# Editing a minibinder against a Rhizoctonia solani NmrA-like protein

The binder covered a largely hydrophobic surface on the NmrA-like domain-containing protein of Rhizoctonia solani, formed by an open β-strand edge and the helices on either side. All structures and changes in binding were computed, not measured.

Target sequence: MSTKTVALAGANGYVGKAFAKEFLQQGLDLRILTRGESINSAPLQEFKSKGASLHAISYDDEASIVKALQGVDVVVSTVAGTALVSAQVPLIKAAKAAA

Starting binder, 94 residues: GPLSKWVRIIVRLILKLLKLSPKIIFVAVEPISPTTLKIIIIMFSDDGSPLYAASIELPDDDGGPEELVEIIMKALEGNPPKNVDELLEELEKQ

The binder's first strand paired with the target backbone at Asp73, Val75 and Ser77. Its first helix lay along target Tyr14 to Phe23, while its second strand and third helix met the target helix bearing Val89 and Ile92. Each step edited the baseline, the best binder so far.

## 1. Val29 to Ala and Asp46 to Ser

When Val29 to Ala and Asp46 to Ser were introduced, the predicted verdict was little change, and the baseline stood. In the first strand, Ala29 lost valine's packing on target Phe19 but kept the backbone hydrogen bond to target Ser77. Loop position 46 still only grazed target Ala99. New packing elsewhere, on target Gln26 and Gln88, may have offset the loss.

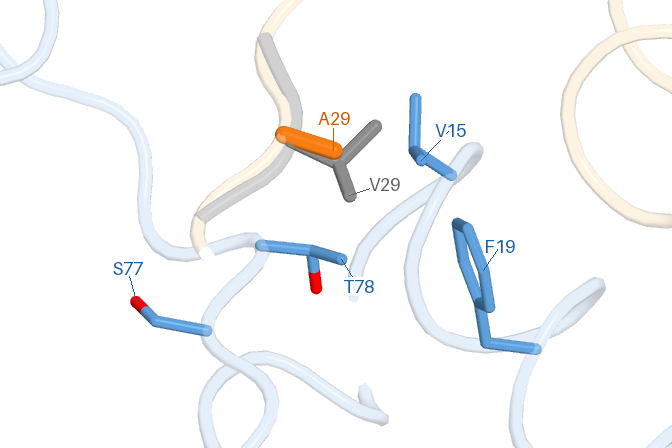
Val29 to Ala, with the old side chain gray, the new one orange, and target Val15, Phe19, Ser77 and Thr78 blue. In every panel, a dashed line is a polar contact in that particular model; the description keeps to bonds found in a majority of the models.

## 2. Ile10 to Arg and Ile25 to Lys

With Ile10 to Arg and Ile25 to Lys, the design ended up binding worse in the prediction and was dropped. Arg10 still met target Phe19, although neighbouring contacts along the first helix shifted. Lys25 kept its backbone bond to target Val75 but lost that to target Asp73. Charged side chains probably suited this hydrophobic surface poorly, though either edit could have been responsible.

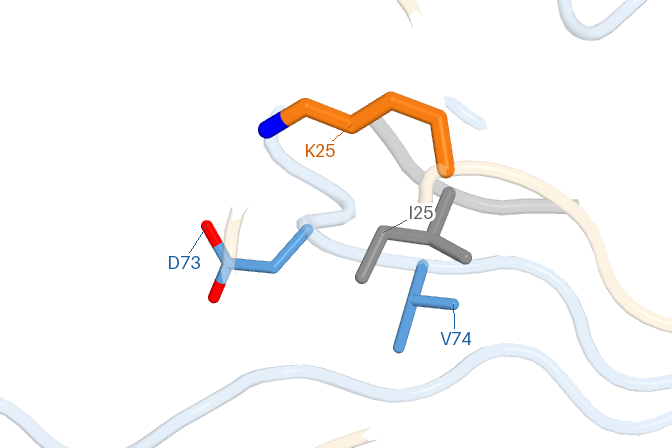
Ile25 to Lys beside target Asp73 and Val74.

## 3. Leu15 to Arg and Ala28 to Ser

This step examined Leu15 to Arg and Ala28 to Ser. Predicted binding was enhanced, and both entered the baseline. In the first helix, Leu15 had only brushed target Gln26, whereas the longer, polar arginine hydrogen-bonded to it. Ser28, like the alanine, made slight contact with target Ser77 and Gln88, and binder Ile25 gained packing on target Val74. The new hydrogen bond was a plausible cause, but the edits were not separated.

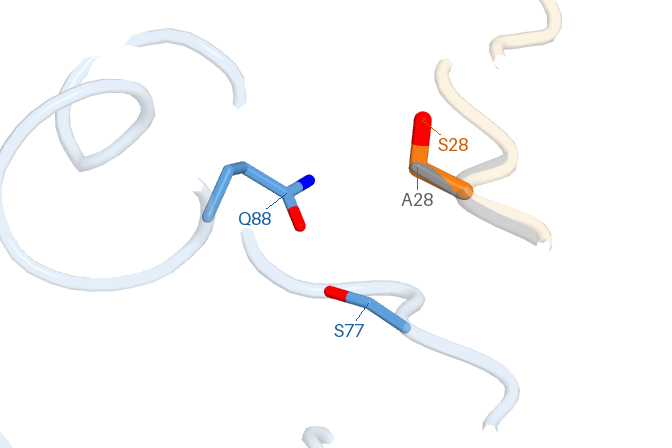
Ala28 to Ser beside target Ser77 and Gln88.

## 4. Gly78 to Lys

Against the baseline, Gly78 to Lys likely tied on predicted binding and was not kept. Neither residue made lasting contact with the target from this site in the second helix, so the added charge apparently had no partner there.

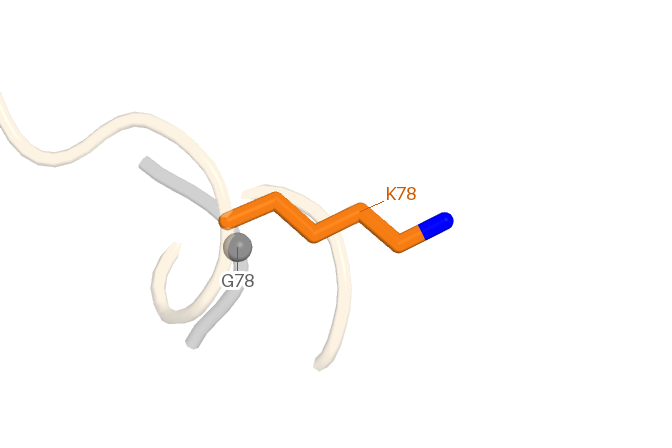
Gly78 to Lys, with no target residue close enough to be drawn.

## 5. Ile42 to Asp and Leu88 to Met

Carrying Ile42 to Asp and Leu88 to Met, the design was expected to bind less readily and was discarded. Ile42, in the second strand, had rested on target Ile92, and Leu88, in the third helix, on target Val89, Ile92 and Lys93. Neither replacement held a stable contact. Aspartate is costly to bury and methionine is more flexible than leucine, so either may have loosened this hydrophobic cluster.

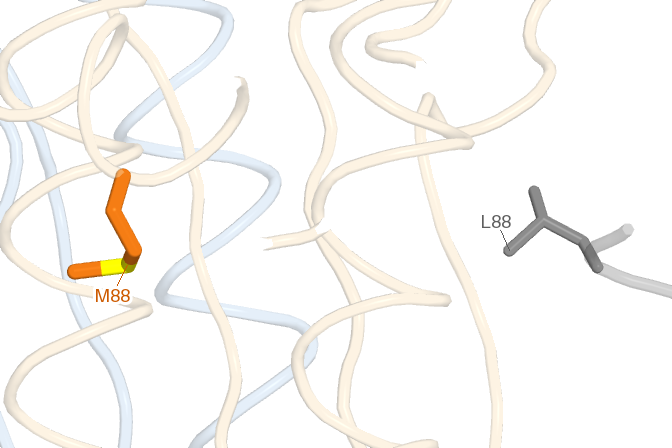
Leu88 to Met, with the old binder laid onto the new pose and no target residue near enough to draw.

## 6. Ser28 to His and Val84 to Asp

When Ser28 to His and Val84 to Asp were made, the computed verdict was no real change, and neither was retained. His28 hydrogen-bonded to target Gln88 and the backbone of target Ser77, while Asp84, in the third helix, formed a salt bridge with target Lys96. However, binder Leu88 lost its packing on target Val89, Ile92 and Lys93, which may have cancelled the polar gains.

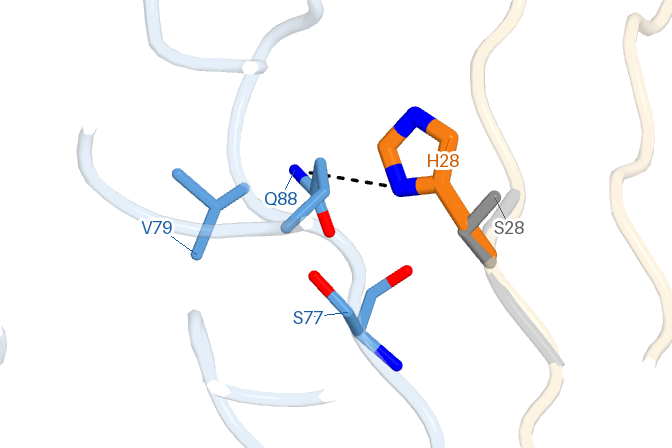
Ser28 to His beside target Ser77, Val79 and Gln88.

## 7. Glu30 to Pro and Asp46 to Phe

As for Glu30 to Pro and Asp46 to Phe, modelled binding ended up worse, and the pair was rejected. Glu30 had packed against target Gly81, which proline only skimmed, and binder Ile25 lost its packing on target Val74. Phe46 remained at the margin of target Ala99. Proline may have distorted the first strand, although a cost from the bulky loop residue could not be excluded.

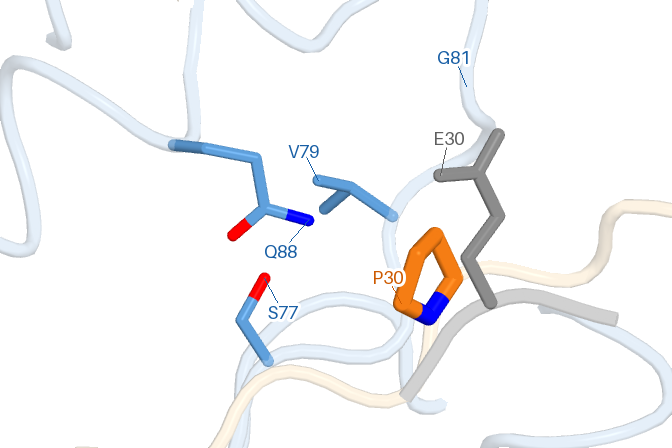
Glu30 to Pro near target Ser77, Val79, Gly81 and Gln88.

## 8. Leu3 to Lys and Ile25 to Thr

Here Leu3 to Lys and Ile25 to Thr were examined. Predicted binding was diminished, so the baseline remained. Leu3, early in the first helix, had covered target Tyr14, Val15 and Ala18, but lysine retained only the tyrosine. Thr25, β-branched like isoleucine, preserved both the strand pairing and the contact with target Val74. The contacts thus pointed to position 3, without ruling out a penalty for polarity at position 25.

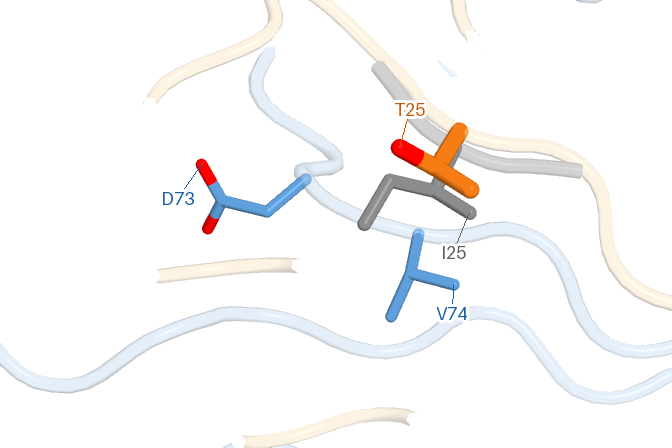
Ile25 to Thr beside target Asp73 and Val74.

## 9. Thr36 to Val

Thr36 to Val was predicted to roughly tie with the baseline and was left out. This second-strand position had no persistent target contact with either side chain. Binder Gln94 gained packing on target Leu84, without evident benefit.

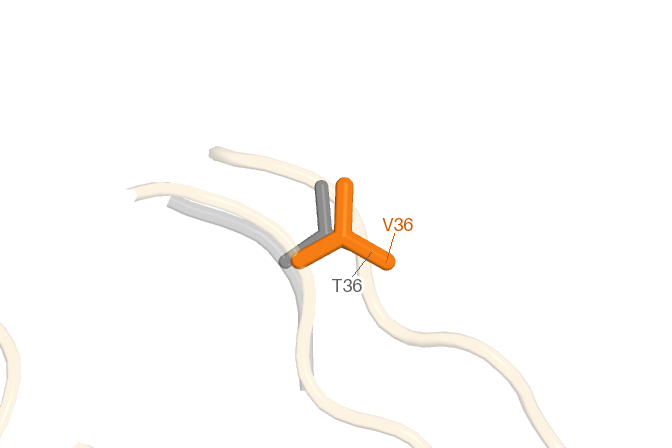
Thr36 to Val, with no target residue within drawing range.

## 10. Leu3 to Val and Leu91 to Thr

With Leu3 to Val and Leu91 to Thr, the design was expected to bind much as before and was not adopted. The shorter Val3 kept target Tyr14 and Val15 but lost target Ala18. In the third helix, Thr91 replaced leucine's glancing contacts with a hydrogen bond to target Gln88 and packing on target Gln88 and Val89. Loss and gain may have balanced.

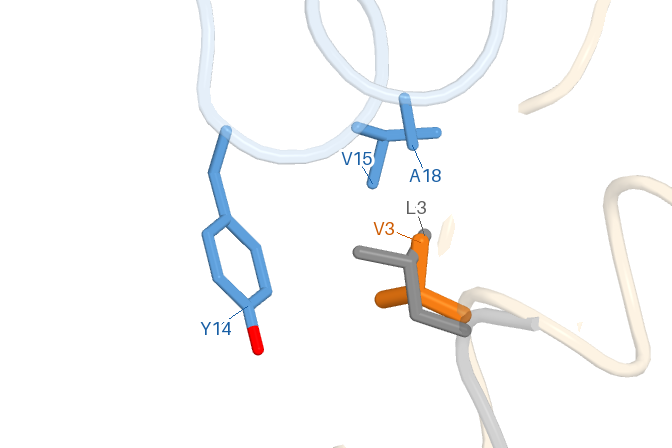
Leu3 to Val beside target Tyr14, Val15 and Ala18.

## 11. Arg15 to Glu and Glu92 to His

Once Arg15 to Glu and Glu92 to His were introduced, the prediction was essentially unchanged, and the baseline held. Glu15 lost the hydrogen bond to target Gln26, while His92, in the third helix, settled against target Val85. Either the new packing compensated, or that bond mattered less than step 3 had suggested.

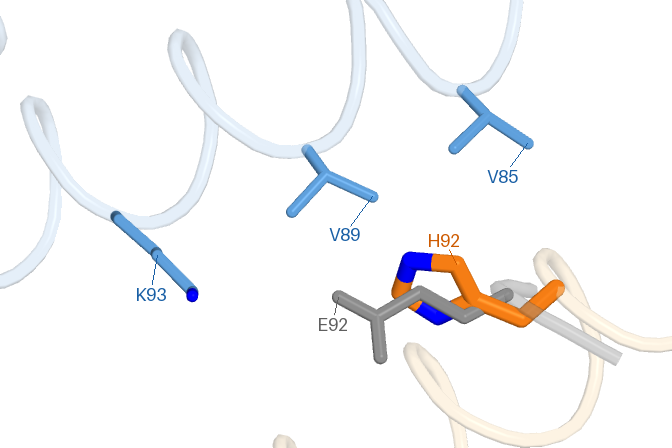
Glu92 to His near target Val85, Val89 and Lys93.

## 12. Leu88 to Ile and Leu91 to Val

With Leu88 to Ile and Leu91 to Val, the design ended up binding better in the model and became the baseline. Ile88 preserved the packing on target Val89, Ile92 and Lys93, and Val91 sat against target Gln88 and Val89, where leucine had made only light contact with that helix. Binder Phe26 and Phe44 also gained contact with target Gln88 and Ala99, respectively. The β-branched pair may have let the helices fit more snugly, though neither edit was tested alone.

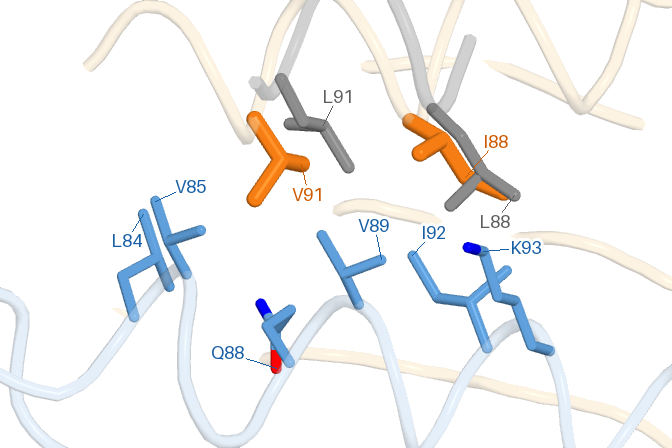
Leu88 to Ile and Leu91 to Val facing target Leu84, Val85, Gln88, Val89, Ile92 and Lys93.

## 13. Lys23 to Gly

Lys23 to Gly was examined next. It diminished computed binding and was dropped. Lys23, early in the first strand, had leaned on target Ala99, whereas glycine merely grazed target Asp73. Lost side-chain packing and a more flexible backbone were both plausible causes.

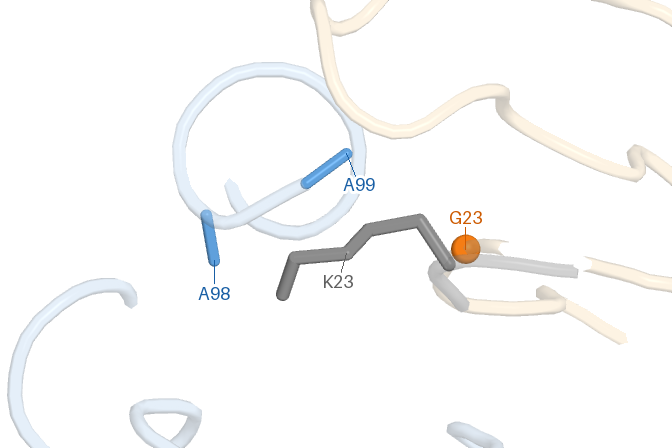
Lys23 to Gly near target Ala98 and Ala99.

## 14. Val27 to Ile

Against the baseline, Val27 to Ile likely won on predicted binding and was carried forward. Both residues made the same backbone hydrogen bonds from the first strand to target Val75 and Ser77, so the contacts did not explain the gain. Isoleucine may have filled space slightly better while keeping the branching that suits a strand.

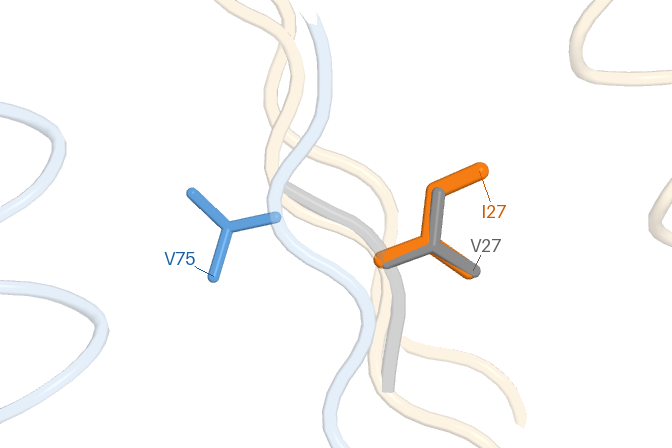
Val27 to Ile beside target Val75.

## 15. Ser45 to Gly and Ser55 to Glu

Bearing Ser45 to Gly and Ser55 to Glu, the design was predicted to bind less readily and was set aside. Position 45, in the second strand, still only brushed target Ala99, and position 55, in the third, stayed clear of the target. No lost contact accounted for the result, although the edits may have destabilized the binder's own sheet.

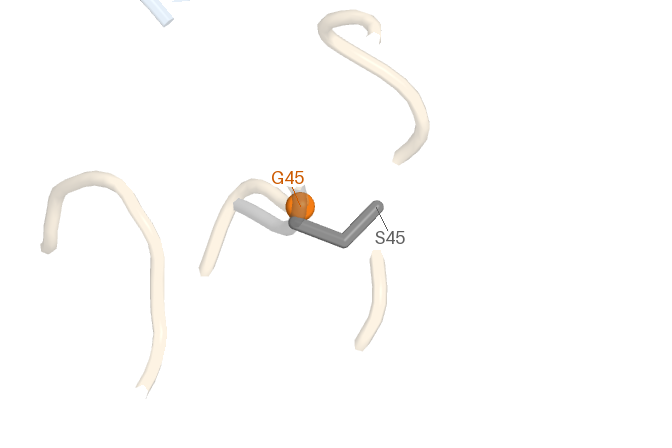
Ser45 to Gly, with no target residue near enough to show.

## 16. Asp46 to Lys

When Asp46 to Lys was introduced, the modelled verdict was no appreciable change, and aspartate stayed. The loop residue lost its faint contact with target Ala99, while binder Asp85 gained a salt bridge with target Lys96. Together with step 1, this suggested that charge at position 46 mattered little.

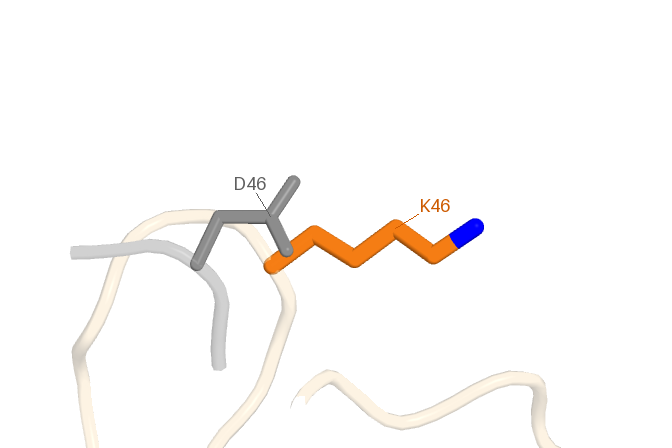
Asp46 to Lys, with no target residue close enough to appear.

## 17. Val11 to Thr and Ile41 to Val

As for Val11 to Thr and Ile41 to Val, predicted binding ended up about as before, and neither was kept. In the first helix, Thr11 held target Phe23 but lost target Gln26, so a valine-like shape may have sufficed. Position 41, in the second strand, had no lasting target contact in either form.

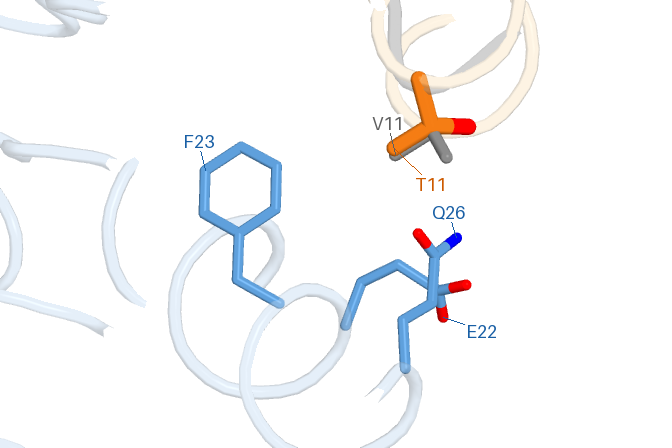
Val11 to Thr beside target Glu22, Phe23 and Gln26.

## The best design

The best design came from step 14 and combined Leu15 to Arg, Val27 to Ile, Ala28 to Ser, Leu88 to Ile and Leu91 to Val. It was predicted to bind far better than the starting binder. Its interface was modelled with confidence and included a hydrogen bond from binder Ser28 to target Gln88.

Final sequence: GPLSKWVRIIVRLIRKLLKLSPKIIFISVEPISPTTLKIIIIMFSDDGSPLYAASIELPDDDGGPEELVEIIMKALEGNPPKNVDELIEEVEKQ

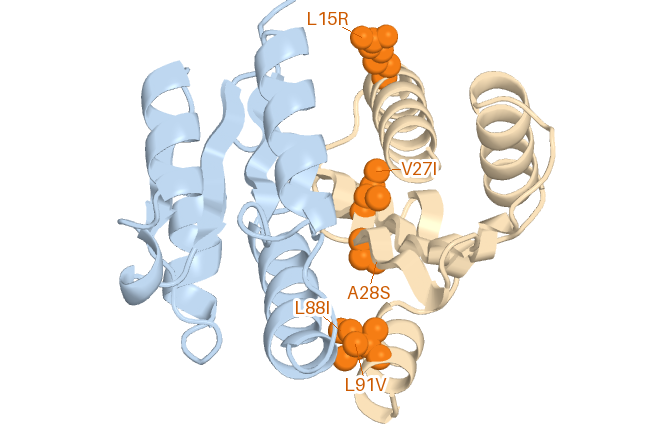
The final complex, with the target pale blue, the binder pale orange and the side chains that differ from the start as orange spheres.

## What the target wants from a binder

The predictions favored a strand paired through binder positions 25, 27 and 29 with target Asp73, Val75 and Ser77, with isoleucine preferred over valine at 27 and lysine over glycine at 23. Binder Ile24, Phe26 and Phe44 supplied hydrophobic packing nearby but were never varied.

On one flank, the favored design set nonpolar residues at binder positions 3, 7, 10, 11 and 14 against the target helix bearing Phe19 and Phe23. On the other, binder Ile42, Ile88 and Val91 covered target Val89 and Ile92. Polar binder residues Arg15 and Ser28 were favored as a pair, each beside a target glutamine.

Predicted binding fell in designs that put charges at hydrophobic binder positions (3, 10, 25 and 42) or glycine or proline in strands (23, 30 and 45), although only Lys23 to Gly was tested alone. New salt bridges to target Lys96 brought no net gain. Overall, the predictions favored intact strand pairing and modest refinements of hydrophobic shape around it.